Changing a minibinder against a bacterial DinB-like domain-containing protein

Target sequence: MEITSVKGFLDYYEKVRERTNRLLSVVQPEHLEFTYKSGKYTVADQIRHIATIERYMYGETISGRRSAYPGCGKDLADGYDTIIKYFNELHHQTIEIISQFSNEDLNKKCLTPANVQITIWKWLRAMVEHEIHHRGELYIYLNLLGVETPPLYGFSAEKVQKISITL

Starting binder, the first baseline: MAFFSFDGDSSSSRRRARRRFYRRAQDLLSSNPRGSPDAFRAAMSLLAEIIREAGIEDDDDIEDLIYLFFFFFF

Folding the sequences together gives this model.
């Protein structure tokens, strides 16, 4: 899907982020260091990773700078409240960067960390898909922990089934 | 995988290219923990080499390679 409007993109991006935030709202402090295998991202690493790739890779490269991706370790933010604050702060900084773009800027090129150019609207689409990918991983982590996860689109399959039966 | 194919290459050349990429990806994962700045830099260097060697210039093809790279490494 082509992105032709900065306002349209930001409206879409905020809906994606609202779904991510809904999932994060069920994460508890005792979940933060869970991983399914030594050496893989923890729950906390996943949250920090979405934020730092968003801000320091995508945010920098669309602005004509080189990626400053700092990793996703505890040194960046540790503890539930600190991690969520960091996640939100980096999102707001990224939104501020994108909000300065014109619609015409979306068709300009930026230099990727692989030293090839890409159209900015395509790069922004990749940023959103990266968040969705890692949100999918978090969904699995929470299921492995036995945490009830919220419906991504407002209704569970069970609720839709119940409504259909009573009609 | 489509992004491991080189234009006009024979099937034996494509198989050799895929094996080389796979081995280098395994070395990267072994040498760098997932999510580190060093792992990211190494992964981007590998991707740059693949794009250059394959002569890939189309934005859609570059984007597909970046997505696949994130699925395998990040």
């Amino acid at each position: 899907m082509e992105i032709t409007s900065v306002k349209g993109f930001l409206d879409y991006y905020e809906k994606v982020r609202e779904r991510t935030n809904r999932l994060l709202s069920v994460v508890q402090p005792e979940h933060l260091e869970f991983t399914y295998k030594s050496g893989k991202y923890t729950v906390a690493d996943q949250i920090r990773h979405i934020a730092t790739i968003e801000r320091y890779m995508y945010g920098e490269t669309i602005s004509g700078r080189r990626s400053a991706y700092p990793g996703c370790g505890k040194d960046l933010a540790d503890g539930y409240d600190t991690i969520i604050k960091y996640f939100n702060e980096l999102h707001h900084q990224t939104i501020e960067i994108i909000s300065q773009f014109s619609n015409e800027d979306l068709n300009k090129k930026c230099l990727t960390p692989a030293n090839v150019q890409i159209t900015i609207w395509k790069w922004l689409r990749a940023m959103v898909e990266h968040e969705i990918h890692h949100r999918g991983e978090l969904y699995i982590y929470l299921n492995l922990l036995g945490v009830e996860t919220p419906p991504l689109y407002g209704f569970s399959a069970e609720k839709v089934q119940k409504i259909s039966i009573t009609l | 995988m489509a992004f491991f194919s080189f234009d006009g290459d024979s099937s034996s050349s494509r198989r050799r290219a895929r094996r080389r990429f796979y081995r280098r990806a395994q070395d990267l994962l072994s040498s760098n923990p997932r999510g580190s700045p060093d792992a990211f830099r190494a992964a981007m260097s590998l991707l740059a080499e693949i794009i250059r060697e394959a002569g890939i210039e189309d934005d859609d093809d570059i984007e597909d390679l970046i997505y696949l790279f994130f699925f395998f490494f990040f």

All structures and binding effects here are computed, and none is measured.

Q: Binder D59 contacts target K109, T119 and K122, and binder F74 meets target H49 and H134. What do D to P at position 59 and F to W at position 74 do to predicted affinity?

A: They leave it about the same, and the baseline stands. P59 loses the salt bridge and hydrogen bond of D59, while W74 stays against H49 and adds a backbone hydrogen bond to it. A loss and a gain may cancel.

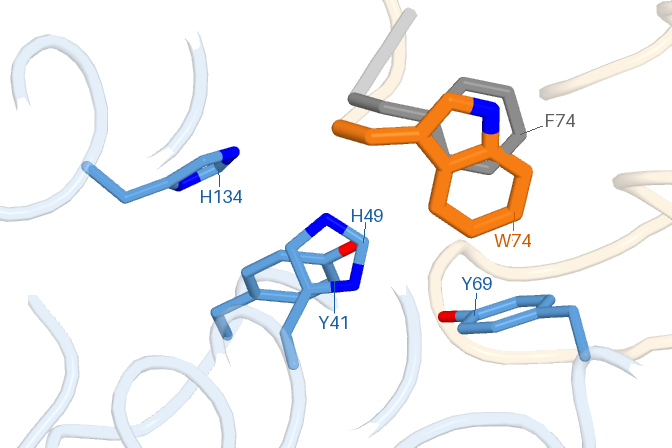
F to W at position 74 near target Y41, H49, Y69 and H134, with the old side chain gray, the new one orange and the target blue. Only one of the repeated predictions is pictured each time, with dashes for its possible hydrogen bonds; some don't hold up in repeat predictions, and the text doesn't count them.

Q: The backbone of binder G35 hydrogen-bonds to target Y69, and binder P37 rests on target P70 and G71. What is the predicted consequence of G to Q at position 35 and P to L at position 37?

A: Probably much weaker engagement, so neither is kept. The binder can no longer be placed reliably, leaving its contacts unknown. Glycine permits unusual backbone angles and proline restricts them, so the turn into the second helix may be disturbed.

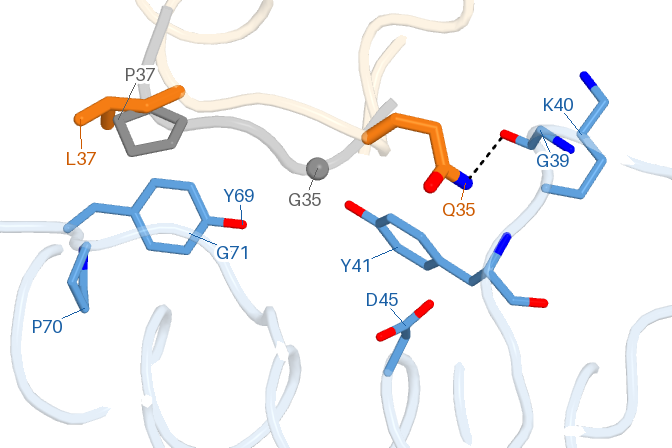
G to Q at position 35 and P to L at position 37, near target Y69, P70 and G71.

Q: Binder R34 lies against target Y41, and binder S36 grazes target Y69. With R to L at position 34 and S to I at position 36, is the prediction better, worse or a tie?

A: Worse, and both are dropped. The new side chains only skim the target, and binder G35 trades its hydrogen bond to Y69 for one to target C72. Greasy residues seem to find little to bury here.

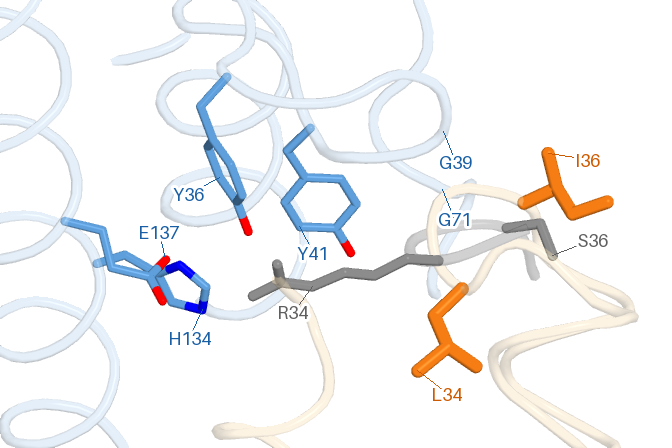
R to L at position 34 and S to I at position 36, near target Y41 and G71.

Q: Binder L47 touches target A114, and binder I66 touches target W123. Are L to I at position 47 and I to F at position 66 predicted to be affinity-enhancing, affinity-reducing or neutral?

A: Affinity-enhancing, and this design becomes the baseline. I47 still touches A114, while F66 reaches target T112 as well as W123. The broader ring plausibly fills that space better, though neither change is tested alone.

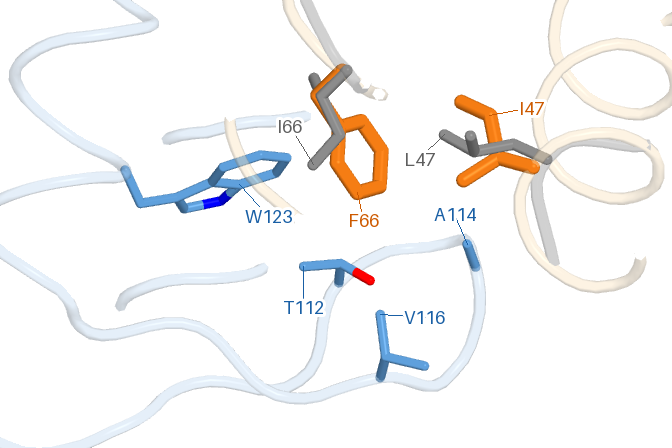
L to I at position 47 and I to F at position 66, near target T112, A114 and W123.

Q: Binder Y67 leans on target E129, while binder F72 has no lasting partner. What do Y to R at position 67 and F to N at position 72 do to modelled affinity?

A: They raise it, and both join the baseline. R67 forms a salt bridge with E129, despite the like charge of target R125 nearby. N72 stays clear of the target, so the charge pair is the likelier explanation.

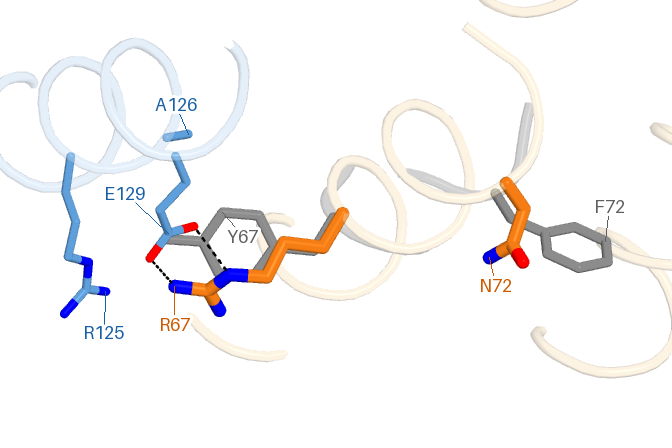
Y to R at position 67 and F to N at position 72, with target R125, A126 and E129.

Q: Binder P37 covers target P70 and G71, and binder F40 nestles among target M57, Y69 and P113. What follows for predicted engagement from P to I at position 37 and F to A at position 40?

A: Probably far weaker engagement, and the baseline stays. I37 retains only P70, and A40 only Y69. Replacing a ring with a methyl group likely leaves a hydrophobic hollow empty, though losing the proline may contribute.

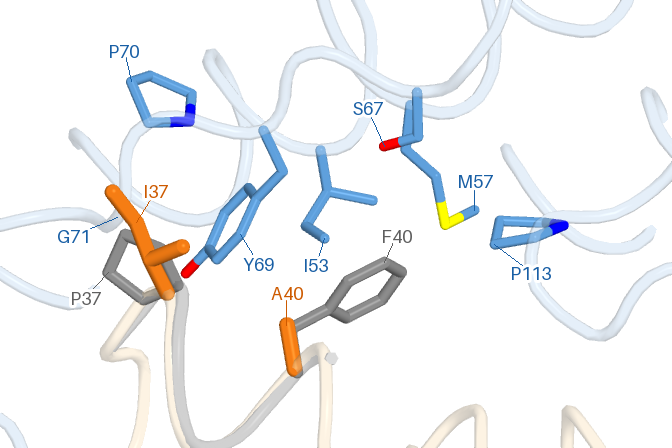
P to I at position 37 and F to A at position 40, near target M57, Y69, P70 and P113.

Q: Binder I51 and I62 both touch target V116. Should I to F at position 51 with I to V at position 62 be tagged better, worse or tie?

A: Better, by prediction, and both are carried forward. Both still touch V116, and V62 also meets target I118. Pairing a larger residue with a smaller one may fit this nonpolar strand more closely.

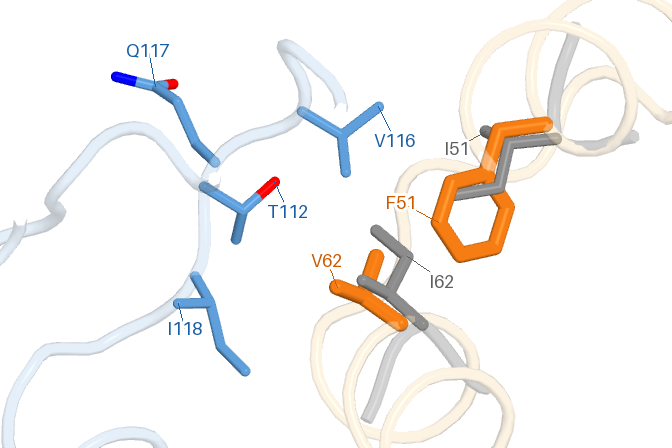
I to F at position 51 and I to V at position 62, near target V116 and I118.

Q: Binder R34 lies along target K40 and Y41, and binder F40 meets target M57, Y69 and P113. Do R to K at position 34 and F to Y at position 40 enhance predicted affinity, reduce it or prove neutral?

A: They reduce it and are discarded. K34 keeps only Y41. Y40 preserves the ring contacts and hydrogen-bonds to target S67, but that bond may not repay the cost of taking a hydroxyl out of water.

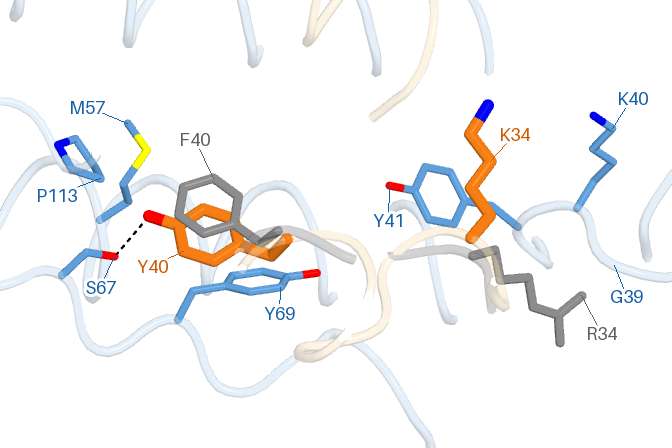
R to K at position 34 and F to Y at position 40, near target Y41, M57, S67 and Y69.

Q: Binder F40 has those same neighbours, and binder F71 rests against target E129 and H133. What do F to Y at position 40 and F to A at position 71 do to computed affinity?

A: They reduce it, so the baseline holds. Y40 again bonds to S67, while A71 keeps only a backbone hydrogen bond to H133. The missing ring probably costs something, and Y40 is now suspect in two different pairings.

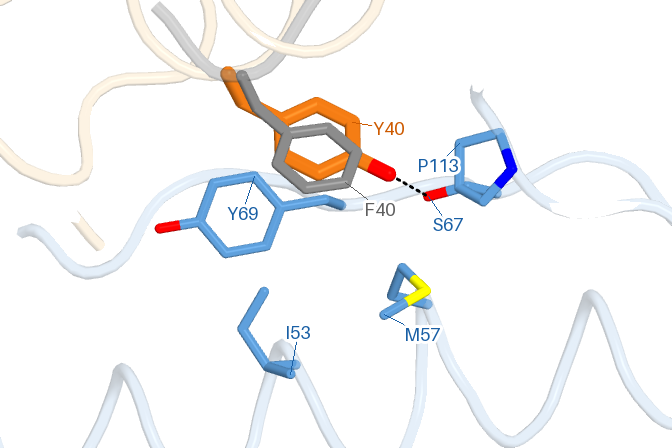
F to Y at position 40, near target M57, S67, Y69 and P113.

Q: Neither binder S11 nor binder E57 stays in contact with the target. What is the expected consequence of S to E at position 11 and E to T at position 57?

A: Probably no change in engagement, and neither is adopted. E11 remains away from the target and T57 merely brushes target V116, likely too little to matter.

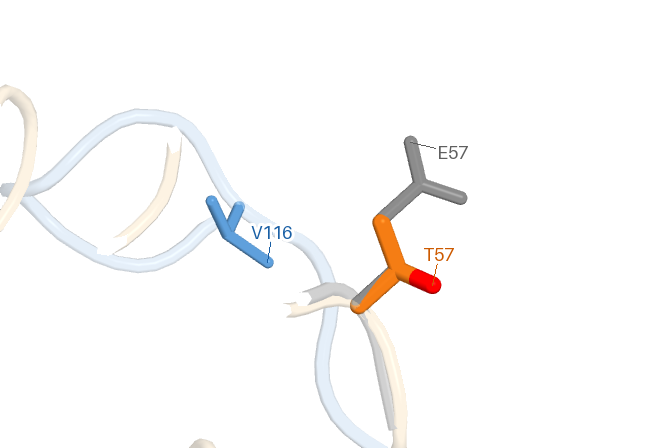
E to T at position 57, beside target V116.

Q: Binder M44 touches target P113. Binder F74 sits against target H49, I53 and Y69, its backbone bonding to target Y41, H49, H130 and H134. Is M to F at position 44 with F to Y at position 74 predicted to be better, worse or a tie?

A: Far worse, and both are rejected. Y74 keeps the backbone bonds but loses I53. F44 touches P113, while binder F40 shifts from P113 to I53. Crowding between the rings or a poorly accommodated hydroxyl could be responsible.

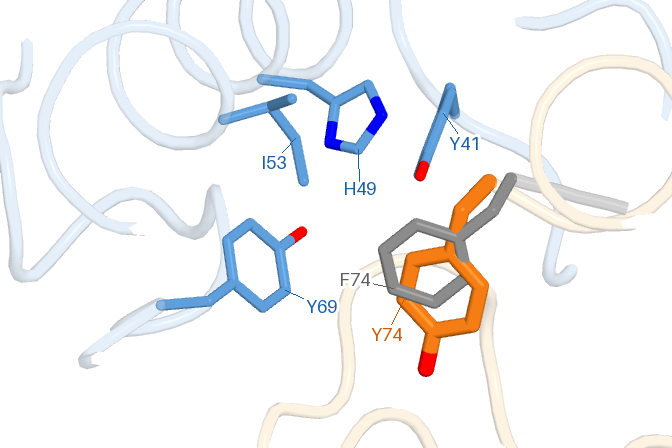
F to Y at position 74, near target Y41, H49, I53 and Y69.

Q: Binder D59 pairs with target K109 and K122 and hydrogen-bonds to target T119, while binder R67 pairs with target E129. How do D to A at position 59 and R to D at position 67 classify: enhancing, reducing or neutral?

A: Strongly affinity-reducing in the prediction, so the baseline remains. A59 loses those polar links, D67 faces the like charge of E129, and binder V62 leaves target V116 and I118. Spoiling charge matches at both sites probably unseats the third helix.

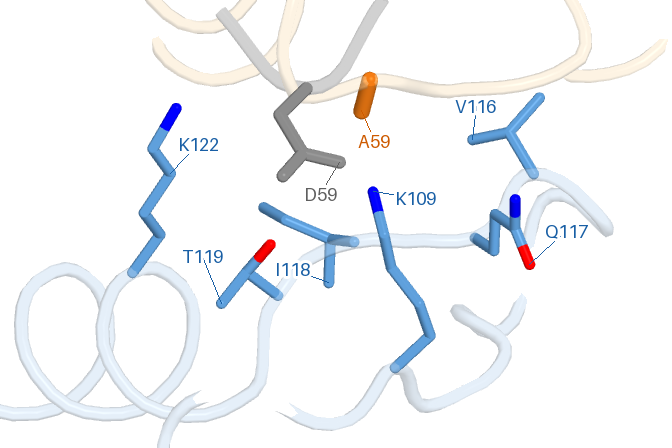
D to A at position 59, near target K109, T119 and K122.

Q: Binder D59 holds the same target lysines and T119, and binder F74 lies against target H49, I53 and Y69. What do D to W at position 59 and F to T at position 74 do to predicted affinity?

A: They reduce it sharply, and neither stays. W59 spreads over target T112, A114, V116 and I118, apparently displacing binder F51 and V62 from V116. T74 keeps only backbone bonds. The new tryptophan contacts seem a poor trade for these losses.

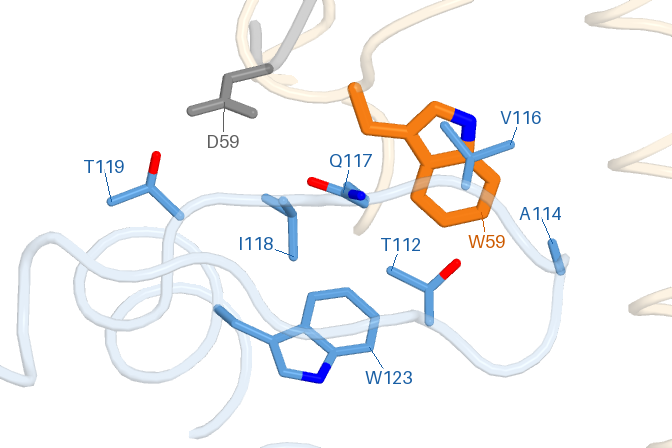
D to W at position 59, near target T112, A114, V116 and I118.

Q: Binder D59 links target K109, T119 and K122, while binder F73 just grazes target Y41. What is the predicted consequence of D to P at position 59 and F to Y at position 73?

A: Probably weaker engagement, leaving the baseline in place. Y73 remains marginal, and P59 only brushes the former partners of D59. Proline here earlier gave a tie, so its cost may depend on the accompanying change, or on D59 being more engaged in this baseline.

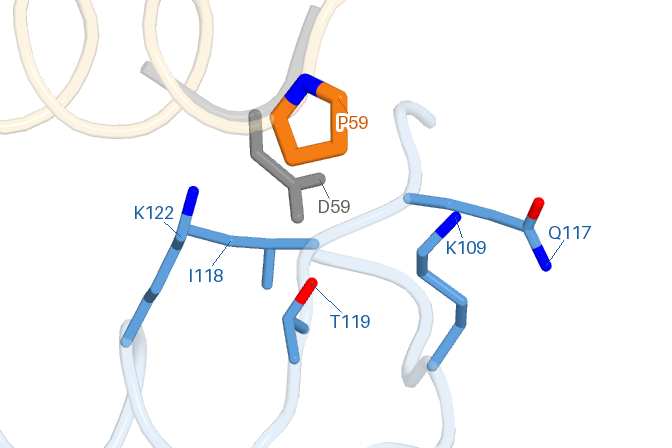
D to P at position 59, near target K109, I118, T119 and K122.

Q: Binder I47 touches target A114, and binder E63 pairs with target R125 but lies near the like charge of target E129. Better, worse or tie for I to L at position 47 and E to L at position 63?

A: Better in the prediction, making this the baseline. The restored L47 still touches A114. L63 gives up the salt bridge and settles against target I118, K122 and W123. Covering nonpolar surface and removing a repulsion plausibly outweigh the lost pair.

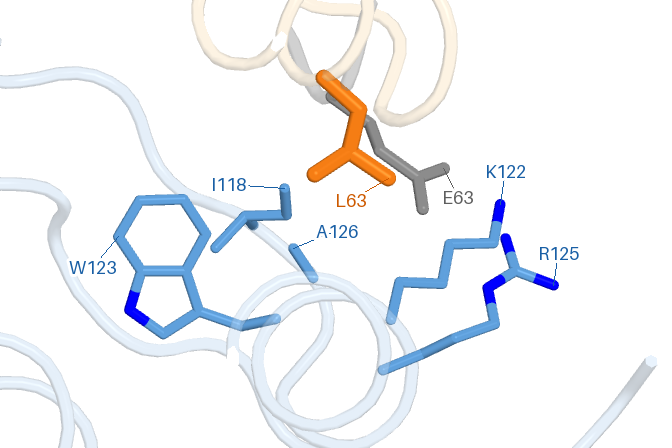
E to L at position 63, near target I118, K122, W123 and R125.

Q: Binder R34 now pairs with target D45, and binder P37 rests on target P70 and G71. Are R to K at position 34 and P to K at position 37 expected to enhance affinity, reduce it or be neutral?

A: Roughly neutral, so the baseline is retained. K34 moves to target K40 and Y41, and K37 keeps P70. Neither arginine nor proline appears essential, which points suspicion toward the accompanying changes at positions 35 and 40 in earlier designs.

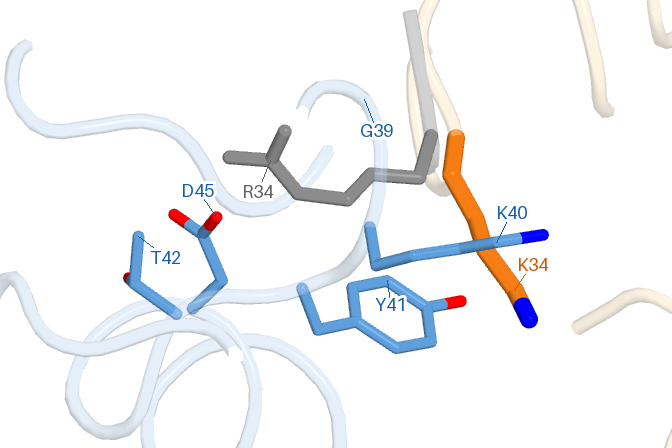
R to K at position 34, near target K40, Y41 and D45.

Q: Binder E57 skims target Q117, and binder V62 touches target V116. What do E to R at position 57 and V to W at position 62 do to modelled affinity?

A: They reduce it greatly, and both are dropped. R57 finds no stable partner. W62 reaches target T112, V116, I118 and W123, but binder L47 loses target A114 and binder F66 loses T112 and A114. The bulky ring probably pushes its neighbours aside.

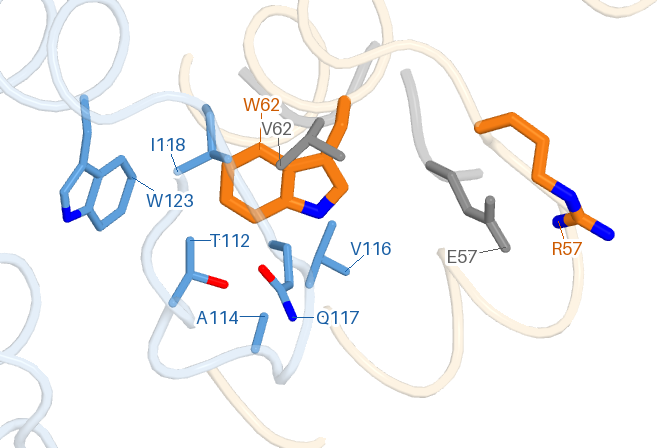
E to R at position 57 and V to W at position 62, near target T112, A114, V116 and W123.

The best design carries F51, V62, L63, F66, R67 and N72. It is predicted to bind far better than the start, with a confidently modelled interface.

Final sequence: MAFFSFDGDSSSSRRRARRRFYRRAQDLLSSNPRGSPDAFRAAMSLLAEIFREAGIEDDDDVLDLFRLFFFNFF

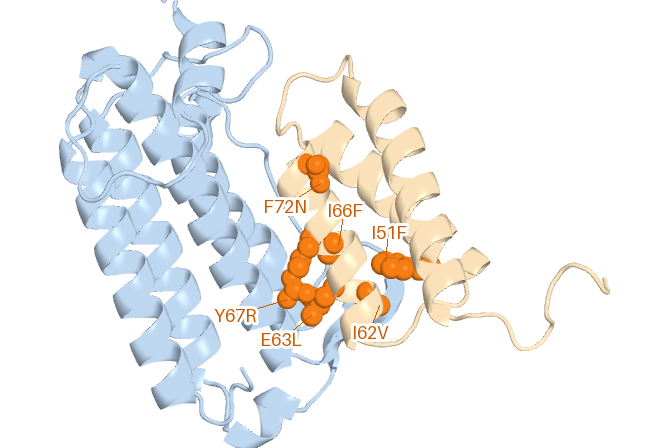
The final complex, with the target pale blue, the binder pale orange and side chains that differ from the start as orange spheres.

Because changes come in pairs, preferences at single positions are inferences. The predictions favor a fitted hydrophobic cover for the target stretch from T112 to W123: aromatic rings at binder positions 51 and 66, a small valine at 62, and leucine at 63, supported by M44, L47 and A48. They also favor phenylalanine at binder position 40 among target M57, Y69 and P113, and keeping binder F70, F71 and F74 along the target's histidines, where F74 adds backbone hydrogen bonds.

Around this cover, the predictions favor matched charges, with binder D59 facing target K109 and K122 and binder R67 facing target E129. Binder G35 seems worth keeping, while positions 34 and 37 tolerate lysine.

The predictions disfavor designs that shrink the rings at binder positions 40, 71 or 74, put tyrosine at 40 or 74, put an acid at 67, make 34 and 36 greasy, or crowd the interface with phenylalanine at 44 or tryptophan at 59 or 62.